# Nanobody substitutions at the interface with an Ignisphaera MoaD/ThiS family protein

Target, a MoaD/ThiS family protein from Ignisphaera: MPKILLMGSLRNIFGCAEISLDETKEMSFTELIRKLCAKDKRFEQIFEPNGAPRPGYLVLVDQVDVRIFDDMSKILVKSESVITIIPVVHGG

Starting nanobody (both chains numbered sequentially): EVQLVESGGGLVQAGGSLRLSCVASGIDISDDIMAWYRQPPGNERDWVATIVGDQTLYADSVKGRFTVSRDNAKNTLYLQMNSLEPEDTATYYCWDSNRRIWGQGTLVTVSS

Predicted starting complex, target first:
């Protein structure tokens, strides 16, 4: 099952460091994000409606920055995939 | 005019060190999510290291040997590479995630 690793302040917001997704088939990144936001509105803080990360977040699929892809719907999330979400923290 | 320019690559013997620089012009990278990727000859581009605010992240293959850092006054991202191995041979690219900009790359060749 794919999993989401939450880093930094997201651990407090979600109350956990890891979310296991109940998905047995491969799907596109954008379809997965659509499903996440439908089930848990807190993901709307991280993602725009089209699935793109908002500017304050780094999102990796299997260690690859999703922003590298011009078309995020071509990013394949497999059952063994790990999605890492990292909020930007500015030093103060 | 907006660009990232890597430098510091070259030929080095195994066990040696190199420091790569990525100088940004036309943009200010101090608040950006920055990363290093590398492309070994004949292979896909692999993630190396990322700097996110005050956090650094590393691929397992380079952890403990490579250090990513930045100098905001010089608008420059660095990769310090120590204990180099032949498997580290690749073209190294700087990536700005927020602006979706690649550098042109700098070649690192590690001979045994």
């Amino acid at each position: 099952m794919p999993k989401i690793l939450l880093m930094g302040s997201l651990r407090n917001i979600f109350g956990c460091a890891e979310i296991s997704l109940d998905e047995t088939k491969e799907m596109s990144f954008t379809e997965l994000i659509r499903k996440l936001c439908a089930k848990d509105k807190r993901f709307e803080q991280i993602f725009e409606p089209n699935g793109a990360p908002r500017p304050g977040y780094l999102v990796l699929v299997d260690q690859v920055d999703v922003r590298i892809f011009d078309d995020m719907s071509k990013i394949l999330v497999k059952s063994e995939s790990v999605i890492t979400i990292i909020p930007v923290v500015h030093g103060g | 005019e907006v660009q990232l320019v890597e430098s510091g690559g070259g030929l080095v013997q195994a066990g040696g060190s190199l420091r790569l620089s990525c100088v940004a012009s036309g943009i200010d990278i101090s608040d950006d999510i920055m990363a290093w990727y590398r492309q070994p000859p004949g292979n896909e581009r692999d993630w190396v290291a990322t700097i996110v605010g005050d956090q650094t992240l590393y691929a397992d293959s380079v952890k403990g040997r490579f250090t990513v850092s930045r100098d905001n006054a010089k608008n420059t991202l660095y990769l310090q590479m120590n204990s180099l191995e032949p498997e580290d041979t690749a073209t190294y690219y700087c990536w700005d995630s927020n602006r979706r900009i690649w550098g042109q790359g700098t070649l690192v060749t590690v001979s045994s």

All structures and effects on binding were predicted by computer, not measured.

## CDR3 at target Asp65 and Arg67

The starting nanobody served as the initial template. S97T altered its CDR3 residue Ser97, which hydrogen-bonded to target Asp65 and Arg67. The mutant was expected to be a far weaker binder. No reliable complex was obtained; threonine retains a hydroxyl, but its extra methyl may have crowded the site or turned that group away.

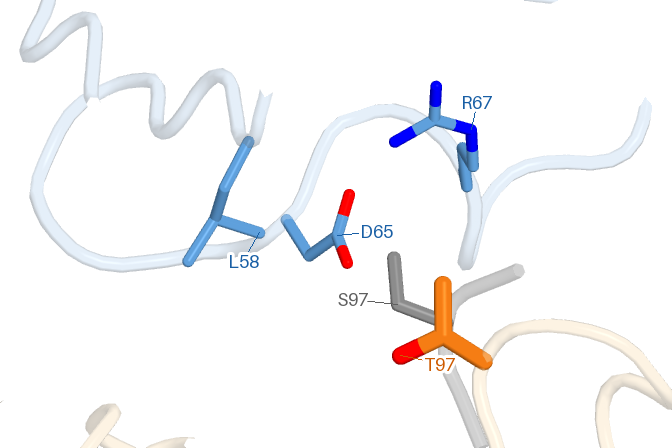
S97T near target Leu58, Asp65 and Arg67, with the old side chain in gray, the new one in orange and target residues in blue. The close-ups each come from a single predicted structure, whose polar contacts are dashed; the text counts only contacts that most of the models share.

S97V replaced the same hydrogen-bonding serine with valine. Again, a much weaker binder was expected. Its placement on the target was uncertain, and a branched, nonpolar side chain probably suited the two charged partners poorly.

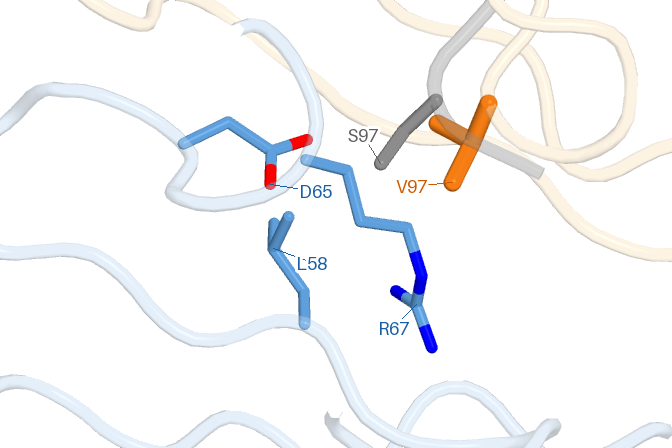
S97V near target Leu58, Asp65 and Arg67.

S97E exchanged the serine for a longer, acidic residue. Predicted binding fell sharply, with no dependable binding geometry. Glutamate could in principle pair with target Arg67, but its length and repulsion from Asp65 may have outweighed this.

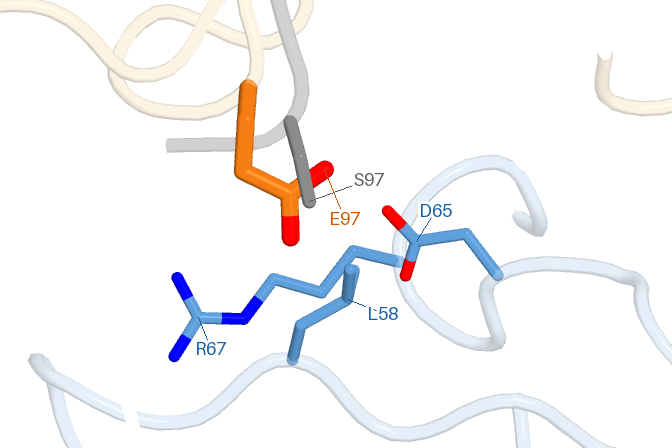
S97E near target Leu58, Asp65 and Arg67.

## CDR2 and CDR1

T56L changed a CDR2 threonine that had no consistent contact with the target. This mutant was expected to be a stronger binder and became the template. Leu56 made no lasting contact either, and nanobody Asp31 stopped packing against target His90, so the contacts did not explain the gain.

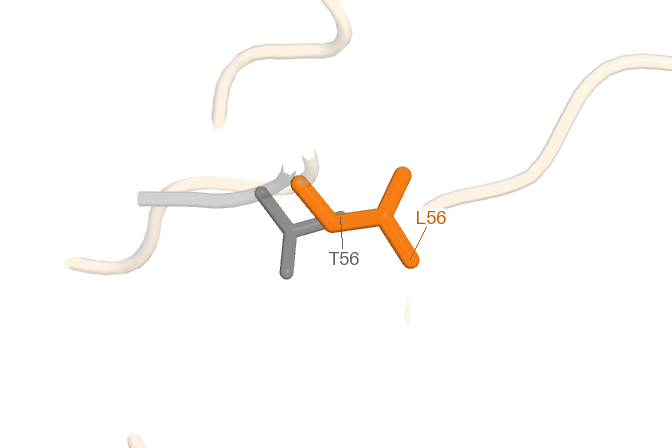
T56L, with no target residue close enough to be drawn.

In CDR1, I33F replaced an isoleucine that rested against target Leu58 and Val88. The mutant was expected to bind about as well as the template and was not retained. Phe33 kept both contacts and also reached target Gly56 and Tyr57. However, nanobody Val52 lost contact with target Val88, and Asn98 lost its hydrogen bond to the target Pro55 backbone, which may have offset the added packing.

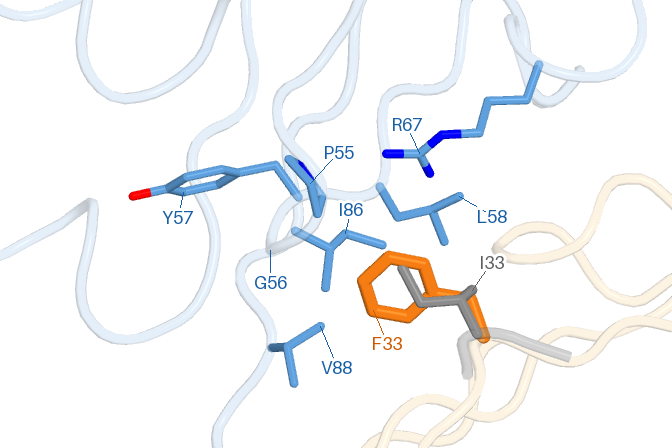
I33F among target residues including Gly56, Tyr57, Leu58 and Val88.

L57V shortened a CDR2 leucine that only grazed target Ile86. A weaker binder was expected, and the template was kept. Valine made similarly marginal contact, leaving no clear explanation at the interface.

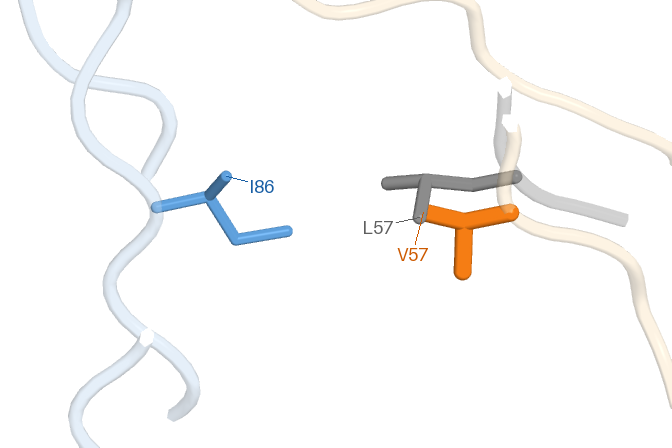
L57V near target Ile86.

## CDR3 and CDR2 along target residues 55–70

R100A truncated a CDR3 arginine that hydrogen-bonded to the backbone of target Arg67 and Phe69, lay against Arg67 and formed a salt bridge with Asp70. The result was expected to be a far weaker binder. It could not be placed reliably on the target, probably because alanine has neither the reach, the hydrogen-bond donors nor the charge for these interactions.

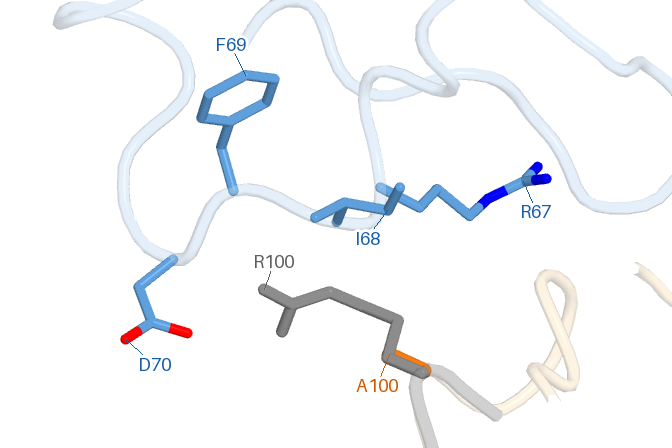
R100A near target Arg67, Ile68, Phe69 and Asp70.

T50S removed a methyl group from a CDR2 threonine that brushed target Leu58. The mutant was expected to be a stronger binder, so T50S/T56L became the template. Ser50 likewise made only slight contact with Leu58, and the contacts did not account for the improvement.

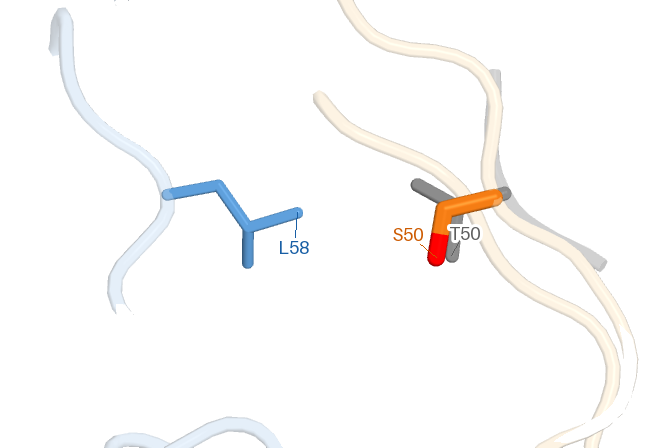
T50S near target Leu58.

W95F altered a CDR3 tryptophan that hydrogen-bonded to target Asp65 and packed against Arg67 and Ile68. This substitution was expected to give a weaker binder and was dropped. Phe95 contacted only Ile68. Elsewhere, nanobody Leu57 lost its contact with target Ile86, and Arg100 its salt bridge with target Asp70. Both the indole NH and the broad ring surface of tryptophan were probably useful here.

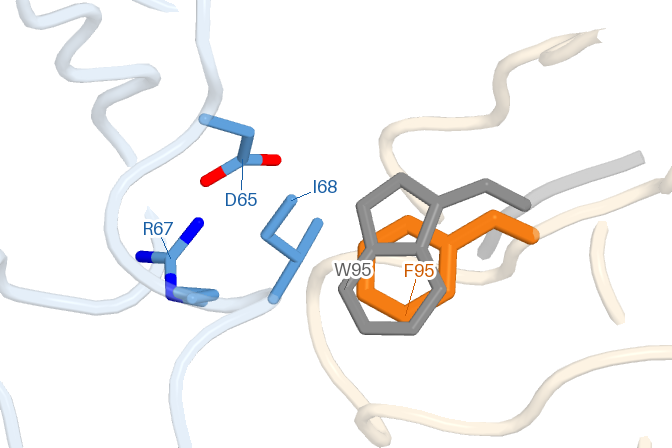
W95F near target Asp65, Arg67 and Ile68.

N98V replaced the CDR3 asparagine that hydrogen-bonded to the backbone of target Pro55. A much weaker binder was predicted. Val98 had no persistent target contact. Its side chain cannot donate a hydrogen bond, and its branching may also have disturbed the loop next to Ser97.

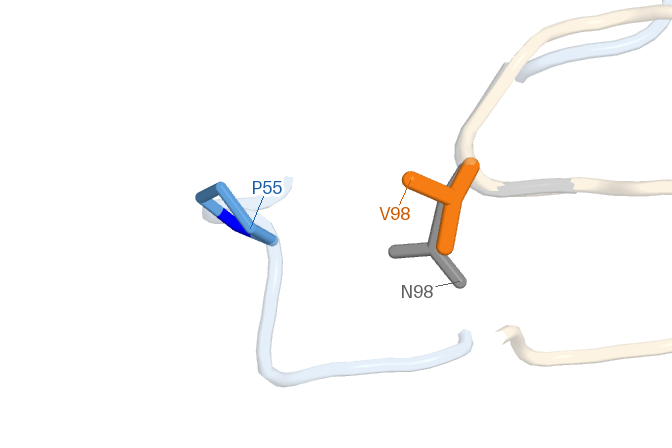
N98V near target Pro55.

## CDR3 facing target residues 65–68

On the T50S/T56L template, S97D put a carboxylate in place of the hydroxyl that bonded to target Asp65 and Arg67. The mutant was expected to be a far weaker binder, and its orientation was unresolved. Aspartate is shorter than glutamate but would still bring a negative charge close to Asp65.

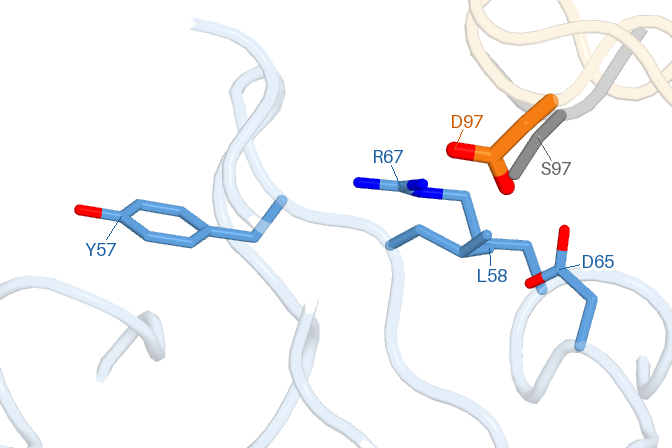
S97D laid onto the earlier design's pose, near target Tyr57, Leu58, Asp65 and Arg67.

S97G removed the serine side chain altogether. Here too, predicted binding dropped steeply and no trustworthy complex emerged. Glycine could not have crowded the site, which suggested that the hydroxyl itself mattered, although added loop flexibility may have contributed.

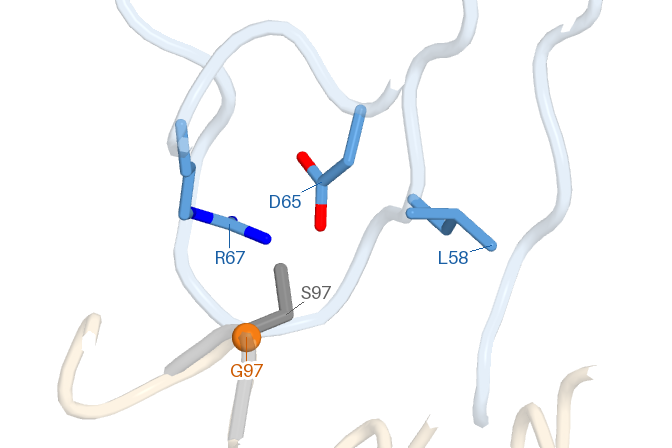
S97G laid onto the earlier design's pose, near target Leu58, Asp65 and Arg67.

S97E was then tested on this template, again replacing the serine bonded to target Asp65 and Arg67. As before, it was expected to be a far weaker binder and lacked a well-defined binding mode. Together, the mutants at this position suggested a need for a small, unbranched side chain able to both donate and accept hydrogen bonds.

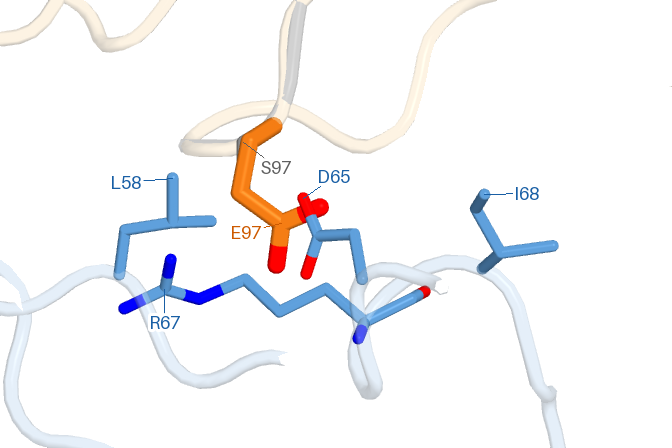
S97E laid onto the earlier design's pose, near target Leu58, Asp65, Arg67 and Ile68.

W95Y substituted tyrosine for the tryptophan that contacted target Asp65, Arg67 and Ile68. The expectation was a much weaker binder, and the template was unchanged. Tyr95 packed against Ile68 and hydrogen-bonded to the backbone of Arg67 and Ile68, but not to Asp65. Nanobody Gln55 gained a bond to the target Pro87 backbone. In the framework, Tyr37 lost its bond to the target Asp65 backbone and its packing against Ile68, while Trp47 lost its packing against target Gln63. The tyrosine hydroxyl may have found its new partners at the cost of shifting the framework.

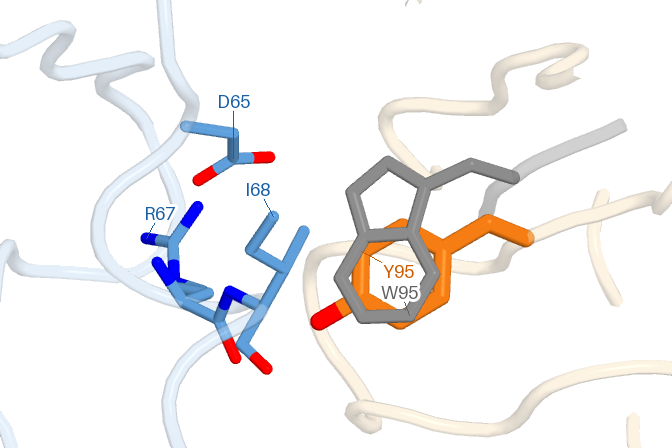
W95Y near target Asp65, Arg67 and Ile68.

## CDR2 at target Leu58 and the C-terminal tail

S50W introduced a large aromatic residue where the template's serine had scarcely reached target Leu58. This mutant was expected to be a stronger binder and was adopted as the template. Trp50 packed against target Leu58 and Asp65. Three nanobody interactions were lost: Tyr37 with the target Asp65 backbone, Val52 with Leu58, and Leu57 with Ile86. The indole probably filled available space well enough to compensate. Size alone did not explain this position, however, since serine had also improved on threonine.

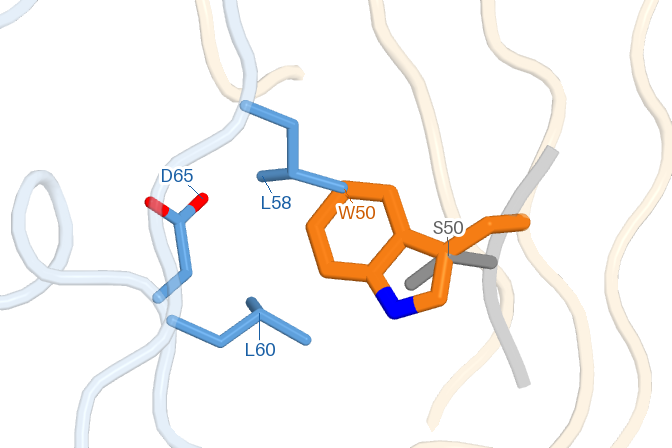
S50W near target Leu58, Leu60 and Asp65.

D54Y changed a CDR2 aspartate that formed a backbone-to-backbone hydrogen bond with target Val89, packed against His90 and hydrogen-bonded to the Gly91 backbone. Expected binding was essentially unchanged, and the template was kept. Tyr54 preserved the Val89 and His90 interactions and packed against Gly91 instead of bonding to it. The tolerance may reflect a main-chain bond that either residue could make.

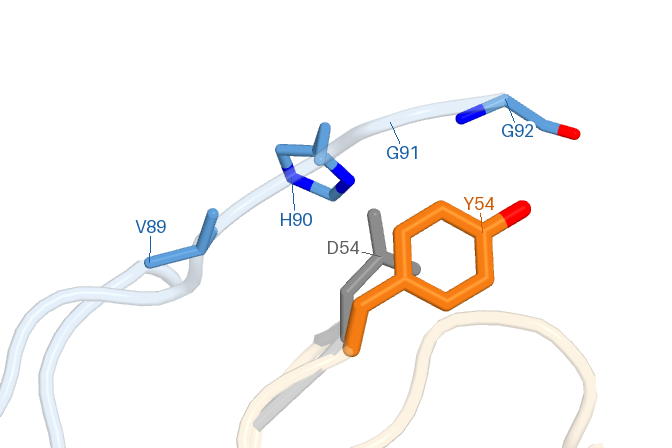
D54Y near target Val89, His90, Gly91 and Gly92.

## The resulting interface

The best design was T50W/T56L, which was expected to be a far stronger binder than the starting nanobody and had a confidently modelled interface.

Sequence of T50W/T56L: EVQLVESGGGLVQAGGSLRLSCVASGIDISDDIMAWYRQPPGNERDWVAWIVGDQLLYADSVKGRFTVSRDNAKNTLYLQMNSLEPEDTATYYCWDSNRRIWGQGTLVTVSS

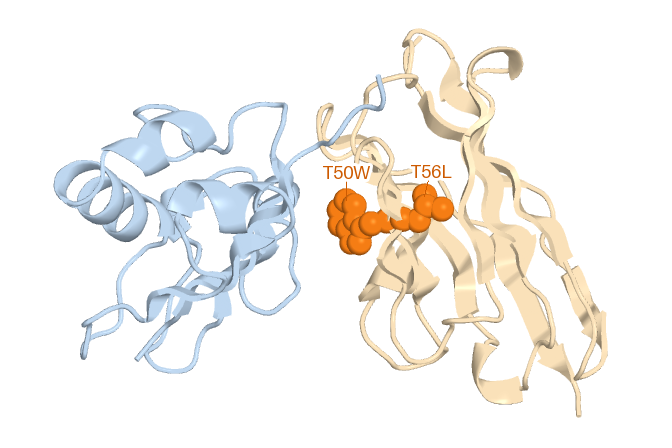
The whole final complex, with the target in pale blue, the nanobody in pale orange and side chains differing from the start as orange spheres.

The predictions favored a precise set of CDR3 side chains: Ser97 bonding to target Asp65 and Arg67, Trp95 bonding to Asp65 and covering Arg67 and Ile68, Asn98 bonding to the Pro55 backbone, and Arg100 reaching the Arg67 and Phe69 backbone. Framework Tyr37 and Trp102 also packed against target Ile68, and Trp47 bonded to Gln63, although these positions were not varied.

The target's hydrophobic patch at Leu58, Ile86 and Val88 was covered by nanobody Ile33, Trp50 and Val52. Tryptophan was favored at position 50, while isoleucine and phenylalanine were comparable at 33. Position 54, paired with the target's tail through its backbone, accepted aspartate or tyrosine. Leucine was preferred to threonine at 56 and to valine at 57, for reasons the contacts did not reveal.

The predictions argued against branched, acidic or absent side chains at nanobody position 97, smaller aromatic rings at 95, and removal of the hydrogen-bonding groups at 98 and 100.